The site on this YolD-like family protein from Staphylococcus pseudintermedius posed a problem of mixed chemistry. Aliphatic and aromatic side chains lay among acids and amides, so an antibody Fv had to cover nonpolar surface while leaving the neighbouring polar groups with partners or water.

Target sequence: MPEQYEMIKQYEENQNKIDKPLLSEEQIQDVNQKLQYVVYNNIYITVKYWRNGYMHTIKGYIKTIDELNQEIQLTNERSTDSIWLPFDCLYDIKI

Starting Fv: VH: QVQLVQSGAEVKKPGASVKVSCKAFGYTFTKYYIHWVRQAPGQGLEWVGWINPSSGKTNYAQKFQGRVTMTRDTSISTAYMELSRLRSDDTAVYYCARAHVFLLTLDIWGQGTMVTVSS VL: DIQMTQSPSSVSASVGDRVTIACRASESIGLSLNWYQQRPGKAPQLLIYAAFLLRSGVPSRFSGSGSGTDFTLTINSLQPEDFATYYCQQVNLDTSTFGGGTKLEIK

A model of the two together, with the target as the first chain:
Amino acid sequence: MPEQYEMIKQYEENQNKIDKPLLSEEQIQDVNQKLQYVVYNNIYITVKYWRNGYMHTIKGYIKTIDELNQEIQLTNERSTDSIWLPFDCLYDIKI
Amino acid sequence: QVQLVQSGAEVKKPGASVKVSCKAFGYTFTKYYIHWVRQAPGQGLEWVGWINPSSGKTNYAQKFQGRVTMTRDTSISTAYMELSRLRSDDTAVYYCARAHVFLLTLDIWGQGTMVTVSS
Amino acid sequence: DIQMTQSPSSVSASVGDRVTIACRASESIGLSLNWYQQRPGKAPQLLIYAAFLLRSGVPSRFSGSGSGTDFTLTINSLQPEDFATYYCQQVNLDTSTFGGGTKLEIK
């Protein structure tokens, strides 16, 4: 039964989810300072972030910092696609 | 509409204390720090300190250590700054402003509270 | 404690002029510098954060530059509403320091 299989799969996926990591204020400022530096210098970076219960890693350039909506826009190397990441989901930036 | 509304003007004598309030509207009060900044007549801006409304943690400029106390009441989304042992050079407009913990910008300011200290 | 020195303390200019205001920190602060505009009788308003990033709604004639110790605010085509006092601010998690301000007056 496809419906039963999907329910079991959903249950297993939910059991593996983690809560959003809580960063200290110092860790938050480290991410913010790296973000500013990277935008200033237009550096290709690796971002580690939390979404929907999982930690993710993505590479790109920061195209936009949206201070009103409190999120960043990352674009891939060829600028053919982008993703929006809320500030509070950012875990680390590697240069 | 996001705004900060401060209490009215105060006239005090040297040696007294003053307590200024700053009520937040239109946003989640505990998600932003509150900074206090003063400006003497005809002078520049001077940072007094901040409070984290979530924890109640504070930090004060060294100049004000021992004379300033910042508090808050989260049930009414209000921050307070109390300055004791007032002297004439404490005459200033006192502003509250909110700061996002990530950006550290003072993006919304209160209208200011004039505190006059005269004998 | 970090000292912030602004120059000039005042400047007279005409509508349409290009104006440059300088801010210097006593030690390196990276990009951790904000610019504020204060019109007479009003509270300050944020213009620029992280030394070079414009707040949403700020006209593009405003720009910020610099890093480390030396920072500049530039207004490329001065408008009547730009006559105000401008402040730089060093900020970190613990403390903050404002520059002394630069008053921009109509010539």

Every structure and effect described here was computed rather than measured. Numbering is sequential along each chain; binder residues carry VH or VL, and all others belong to the target.

At the start, VH F102 in CDR-H3 lay against I28, V31, N32, L35 and F87. VL L31 and VL F52 together covered Q36, V39 and Y40, while VL S56 hydrogen-bonded to E67. Each round made replacements in the template, the best design so far, initially this Fv.

Round 1 combined VH L103Y with VL F52L, and predicted target engagement fell far below the template's. The leucine had rested on E67 and F87, and the phenylalanine on V39 and Y40. The variant could not be placed reliably on the target, so there were no new contacts to explain the loss.

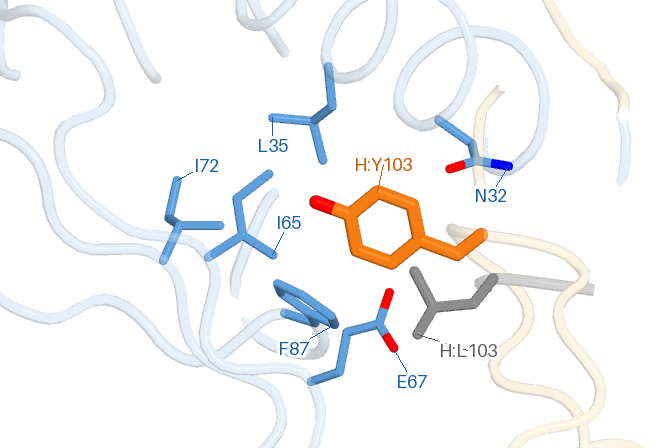
VH L103Y is shown near I65, E67 and F87, with the old side chain gray, the new one orange and target residues blue. Dashes in these pictures mark polar contacts in a single prediction; the text goes by what most predictions agree on, which may be fewer bonds.

Round 2 tried VH H100L and VL A50Q, which in silico lowered affinity sharply. The histidine had hydrogen-bonded to Q70, and the alanine had sat against Q36. Losing a polar partner or crowding a small position could have been responsible, but no dependable binding geometry emerged.

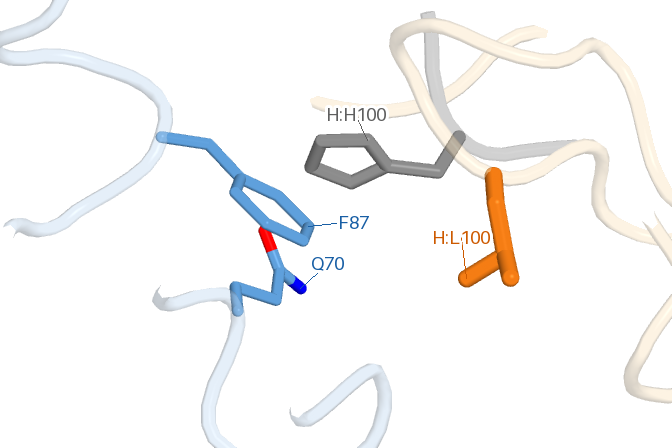
VH H100L is laid onto the earlier design's pose beside Q70 and F87.

In round 3, VH L104K and VL S56E made a far poorer predicted binder than the template. The leucine had touched Q29; the serine had bonded to E67 and contacted L68. A carboxylate beside E67 might have been repelled, although the variant's placement was too uncertain to show this.

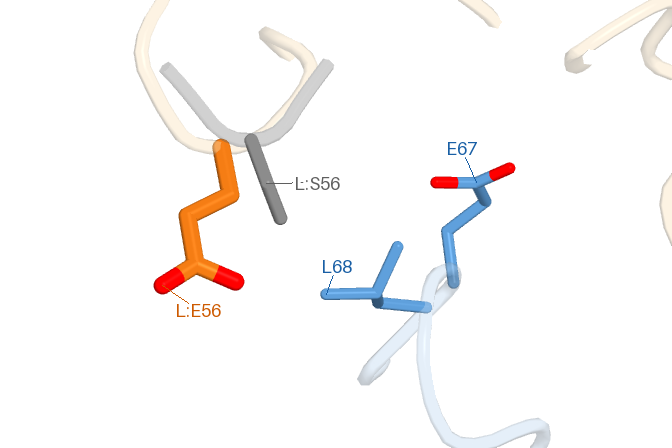
VL S56E is shown with E67 and L68.

Round 4 paired VH H100L with VH F102S, and modelled engagement was greatly reduced, with no trustworthy arrangement of the complex. Serine could hardly have covered the patch around I28, V31 and F87 as the ring had, and leucine lacked the histidine's polar atoms for Q70.

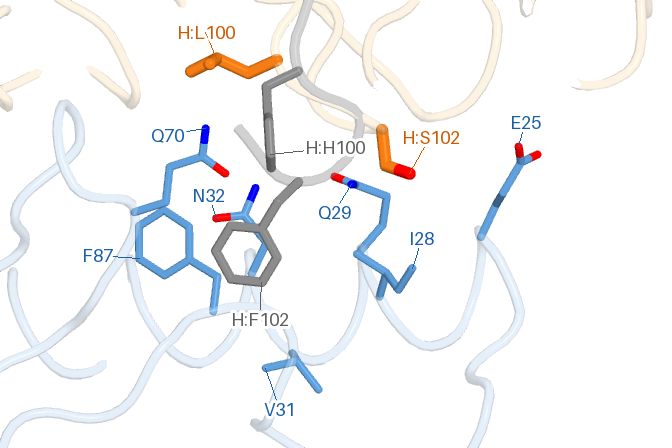
VH F102S and VH H100L are overlaid on the earlier design's pose near I28, V31, Q70 and F87.

Round 5 introduced VH F102Y, VL L31E and VL S32R, which were expected to lower affinity severely. They added a hydroxyl to the central ring, a charge where leucine had covered Q36 and Y40, and another where serine had grazed Q36. The binding mode was unresolved, and no single replacement could be blamed.

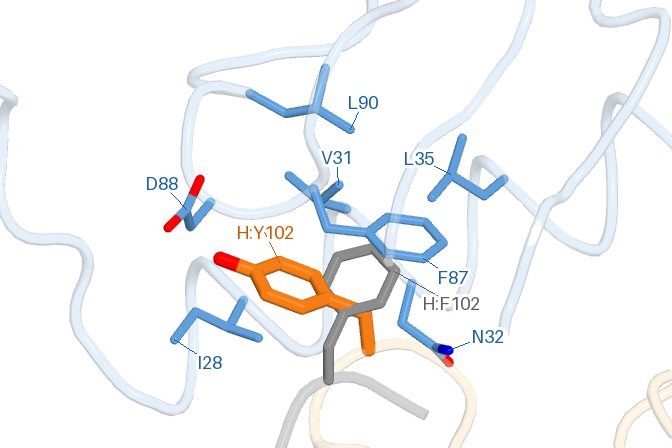
VH F102Y appears among I28, V31, N32, F87 and D88.

In round 6, VH S54E and VL S32N gave a poorer predicted binder than the template. VH position 54 had no lasting contact before or after. VL N32 exchanged the serine's marginal contact with Q36 for a hydrogen bond to Q33, so the contacts did not explain the decline.

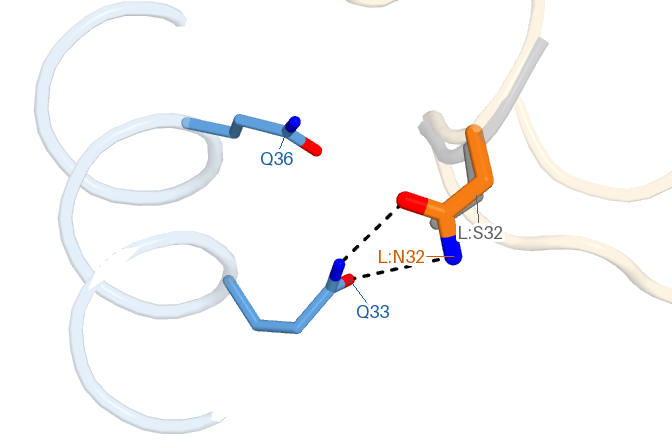
VL S32N is shown beside Q33 and Q36.

Round 7 combined VH F102Y with VH T105I, and predicted engagement improved; both entered the template. The tyrosine kept I28, F87 and the backbone bond to N32 and reached D88, giving up packing on V31, N32 and L35 and the backbone bond to Q29. The isoleucine met E67, whereas threonine had made no steady contact. Elsewhere, VH K57 gained a salt bridge to E25 and VH V101 met I28, while VH H100 lost its bond to Q70. A hydroxyl may have suited the patch's acidic edge, but neither replacement was tested alone.

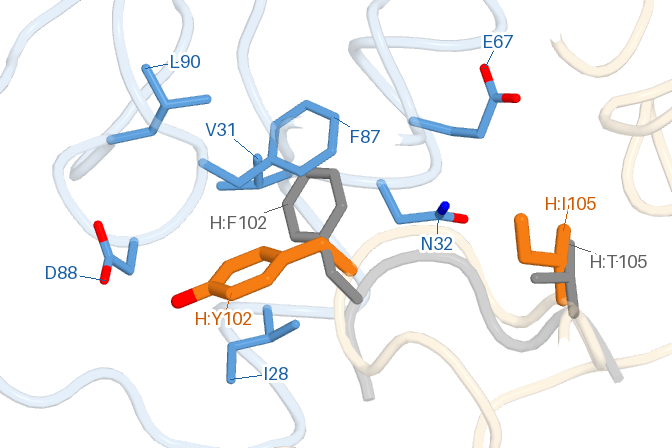
VH F102Y and VH T105I are shown with I28, N32, E67, F87 and D88.

Round 8 brought VL L31F, VL Y49H and VL L93S, which lowered affinity in silico. VL F31 still covered Q36 and Y40. The framework tyrosine, however, had lain against I65 and E67 and bonded to the latter, whereas histidine scarcely reached E67. VL S93 kept Q29 but lost E25. The shorter side chains probably left useful surface uncovered.

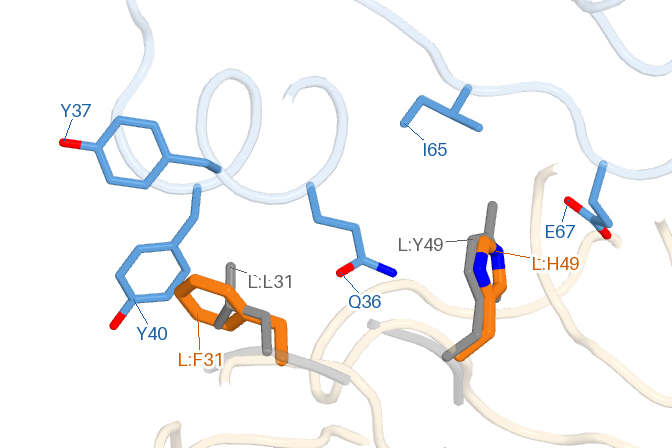
VL L31F and VL Y49H appear with Q36, Y40, I65 and E67.

In round 9, VH Y102M, VL Y49L and VL L93R made a much poorer predicted binder than the template. They removed the rings facing F87 and E67 and put arginine where leucine had met E25 and Q29. Lost aromatic packing was a plausible cause, though no reliable complex was available to confirm it.

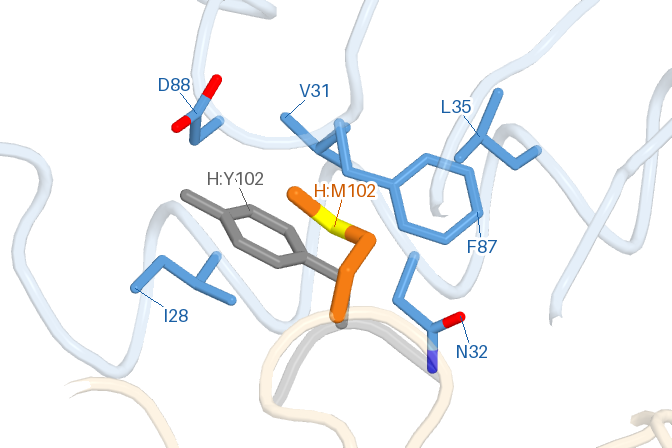
VH Y102M is shown near I28, N32, F87 and D88.

Round 10 tried VH H100T, VH L104F and VL L93I, and modelled engagement rose, so all were carried forward. VH T100 touched Q70 but no longer E67, and VH F104 lay on N32 as leucine had. VL I93 retained E25 and Q29 and added a backbone hydrogen bond to Q29. VH Y102 gained packing on V31 and N32 but lost its backbone bond, and VH Y32 left Q70. The combination may have fitted this helix more closely.

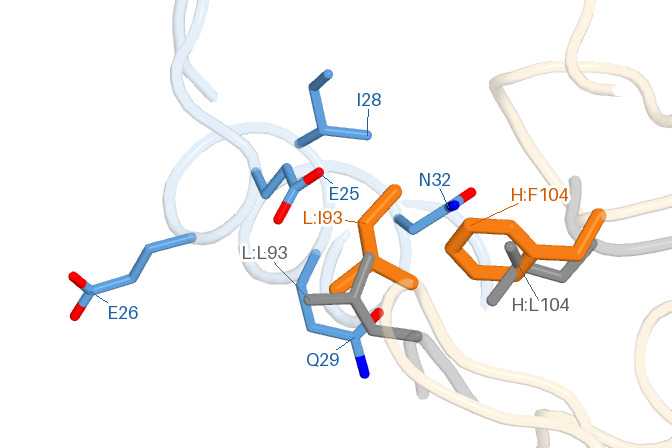
VL L93I and VH L104F are shown against E25, I28, Q29 and N32.

Round 11 made the reversions VH Y102F and VL I93L, which were expected to lower affinity. Phenylalanine kept the tyrosine's contacts and added L35 and L90; leucine added I28 but lost the backbone bond to Q29. VH K31 even gained a salt bridge to D88, while VL A50 left Q36. The lost interactions may have mattered more than the wider coverage.

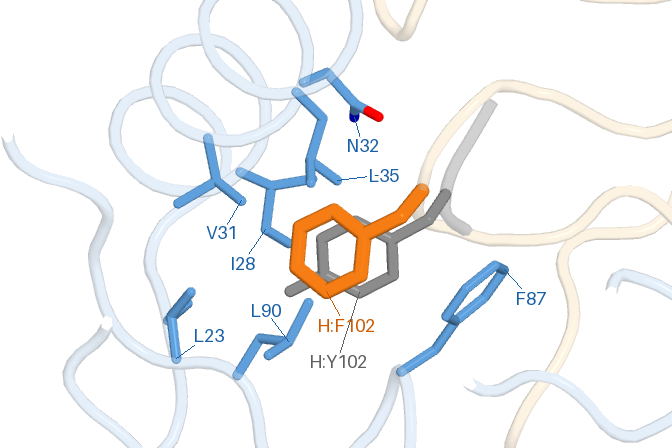
VH Y102F appears among I28, V31, L35, F87 and L90.

In round 12, VH V101E and VH Y102F produced a far poorer predicted binder than the template. Valine had rested on I28, whereas glutamate only brushed I28 and Q70, and the ring lost N32. An acid beside nonpolar I28 was the likelier culprit, since the preceding round had carried the same phenylalanine with a smaller loss.

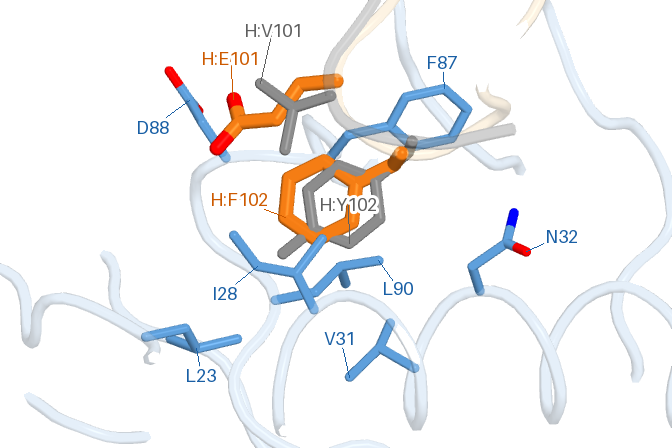
VH Y102F and VH V101E are shown near I28, V31, N32 and F87.

Round 13 combined VH Y102F, VL S32N and VL I93L, and predicted engagement was reduced. Phenylalanine added contact with D88, asparagine bonded to Q36 as serine did in the template, and leucine again lacked the backbone bond to Q29. Adding the asparagine thus did not rescue the pair from round 11.

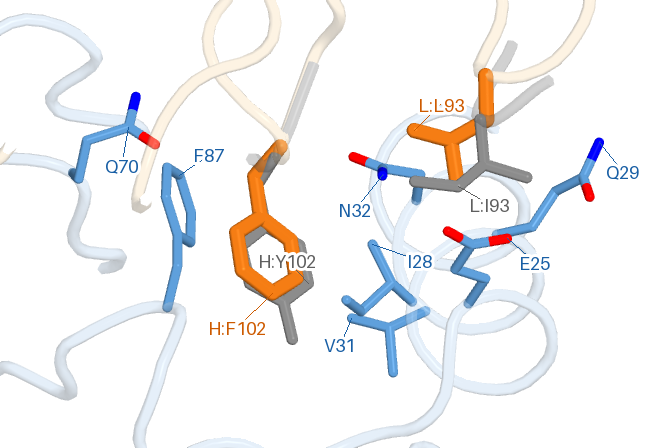
VH Y102F and VL I93L appear with E25, I28, Q29, N32 and F87.

Round 14 introduced VH T100Y and VL L53V, which weakened computed affinity. The tyrosine kept Q70 and extended to F87, but valine lost the leucine's hold on V39. Either the shorter reach in VL or the extra bulk in CDR-H3 could have outweighed the new contact.

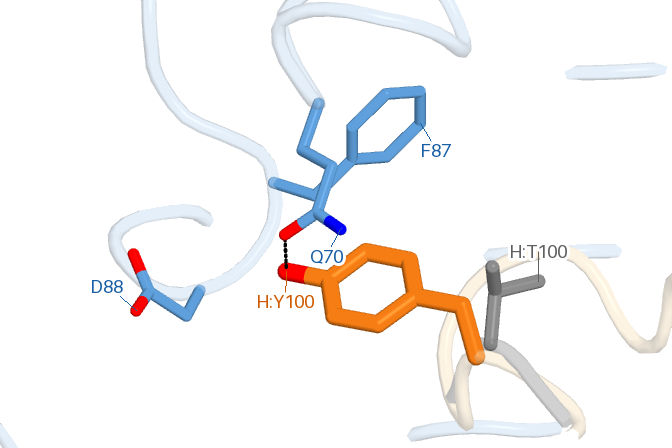
VH T100Y is shown beside Q70, F87 and D88.

In round 15, VL F52I and VL N92Y made a much poorer predicted binder than the template. Phenylalanine had covered V39 and Y40 and asparagine had skimmed Q29; neither successor held a steady contact. The salt bridge from VH K57 to E25 also disappeared. As in round 1, an aliphatic residue at VL position 52 accompanied a large loss, suggesting that its ring mattered.

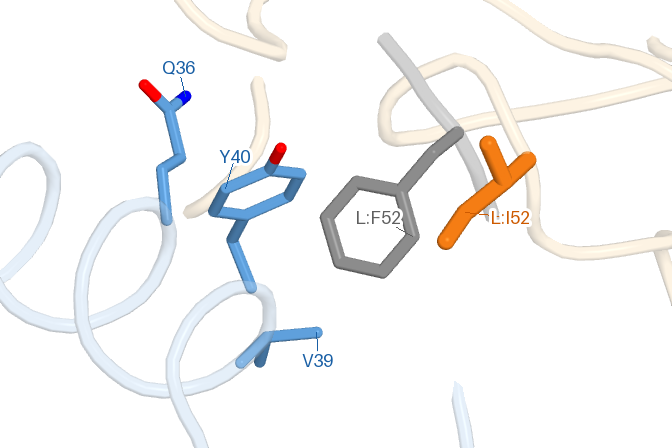
VL F52I is shown with Q36, V39 and Y40.

Round 16 paired VH Y102L with VH L103Y, and modelled engagement was comparable to that of the template, which was retained. VH L102 left I28, V31 and N32, kept F87 and made a backbone bond to Q70. VH Y103 traded F87 for Q36 and I65, and VH V101 gained backbone bonds to N32 and Q70. The loop apparently compensated by rearranging around the relocated ring.

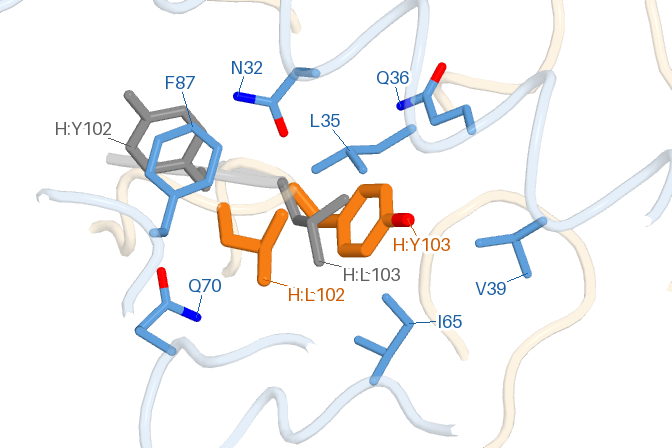
VH Y102L and VH L103Y appear with N32, Q36, I65, Q70 and F87.

Round 17 tried VH F104Y and VL L31P, which lowered affinity in silico. The tyrosine stayed on N32 and added a hydrogen bond to it, but proline kept only Q36, losing Y40, and VL L53 slipped off V39. Although VL S67 reached Y40, proline may have disturbed the fit along this edge.

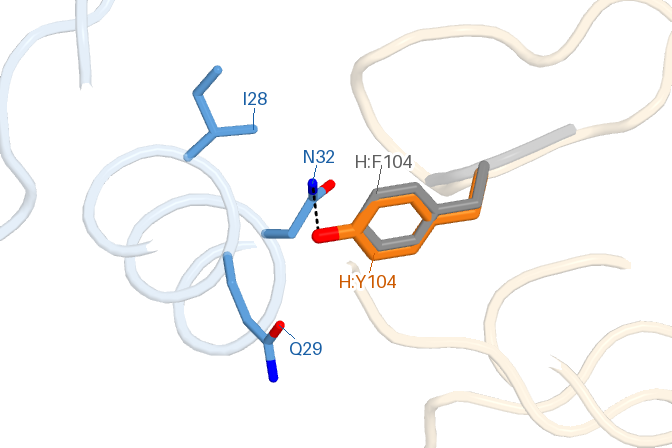
VH F104Y is shown near I28, Q29 and N32.

In round 18, VL R55F and VL D94K made a better predicted binder than the template, and both were kept. Arginine had hardly touched E67, whereas phenylalanine lay against it. Aspartate had sat close to the like charge of E25, and lysine formed a salt bridge there. Turning repulsion into attraction probably helped, though its share could not be separated from the ring's.

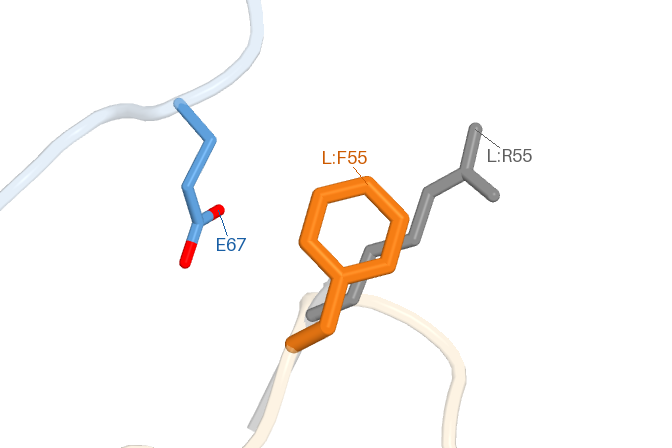
VL R55F is shown beside E67.

The design from round 18 was the best overall and was predicted to bind far better than the start, with a confidently modelled interface. It carried VH H100T, VH F102Y, VH L104F, VH T105I, VL R55F, VL L93I and VL D94K.

Final Fv: VH: QVQLVQSGAEVKKPGASVKVSCKAFGYTFTKYYIHWVRQAPGQGLEWVGWINPSSGKTNYAQKFQGRVTMTRDTSISTAYMELSRLRSDDTAVYYCARATVYLFILDIWGQGTMVTVSS VL: DIQMTQSPSSVSASVGDRVTIACRASESIGLSLNWYQQRPGKAPQLLIYAAFLLFSGVPSRFSGSGSGTDFTLTINSLQPEDFATYYCQQVNIKTSTFGGGTKLEIK

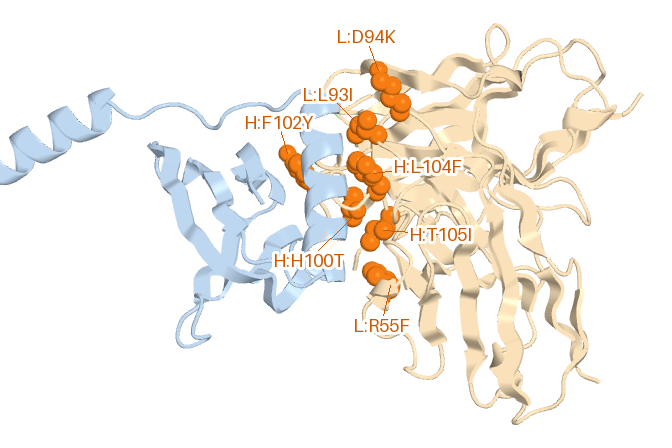
The whole final complex is shown with the target pale blue, the binder pale orange and side chains that differ from the start as orange spheres.

The predictions favored a largely nonpolar CDR-H3 at the centre of the site: VH V101 on I28, VH Y102 spanning I28, F87 and D88, VH L103 on I65, E67 and F87, and VH F104 along I28, Q29 and N32. They treated the flanking glutamates differently. E25 suited positive partners, VH K57 and VL K94, with branched VL I93 alongside bonding through its backbone to Q29. E67 suited packing from VH I105 and VL F55 and neutral hydrogen-bond donors at VL Y49 and VL S56. The stretch from Q36 to Y40 was best covered by VL L31, VL L53 and aromatic VL F52, beside small VL S32 and VL A50.

Because replacements always came in groups, the warnings remained inferences. The predictions disfavored acids at VH 101, VL 31 and VL 56, smaller side chains at VL 49, VL 52 and VL 53, and removal of the ring at VH 102 without another next door. Above all, they favored preserving coverage across the whole site, since an extra contact in one place often failed to offset a loss elsewhere.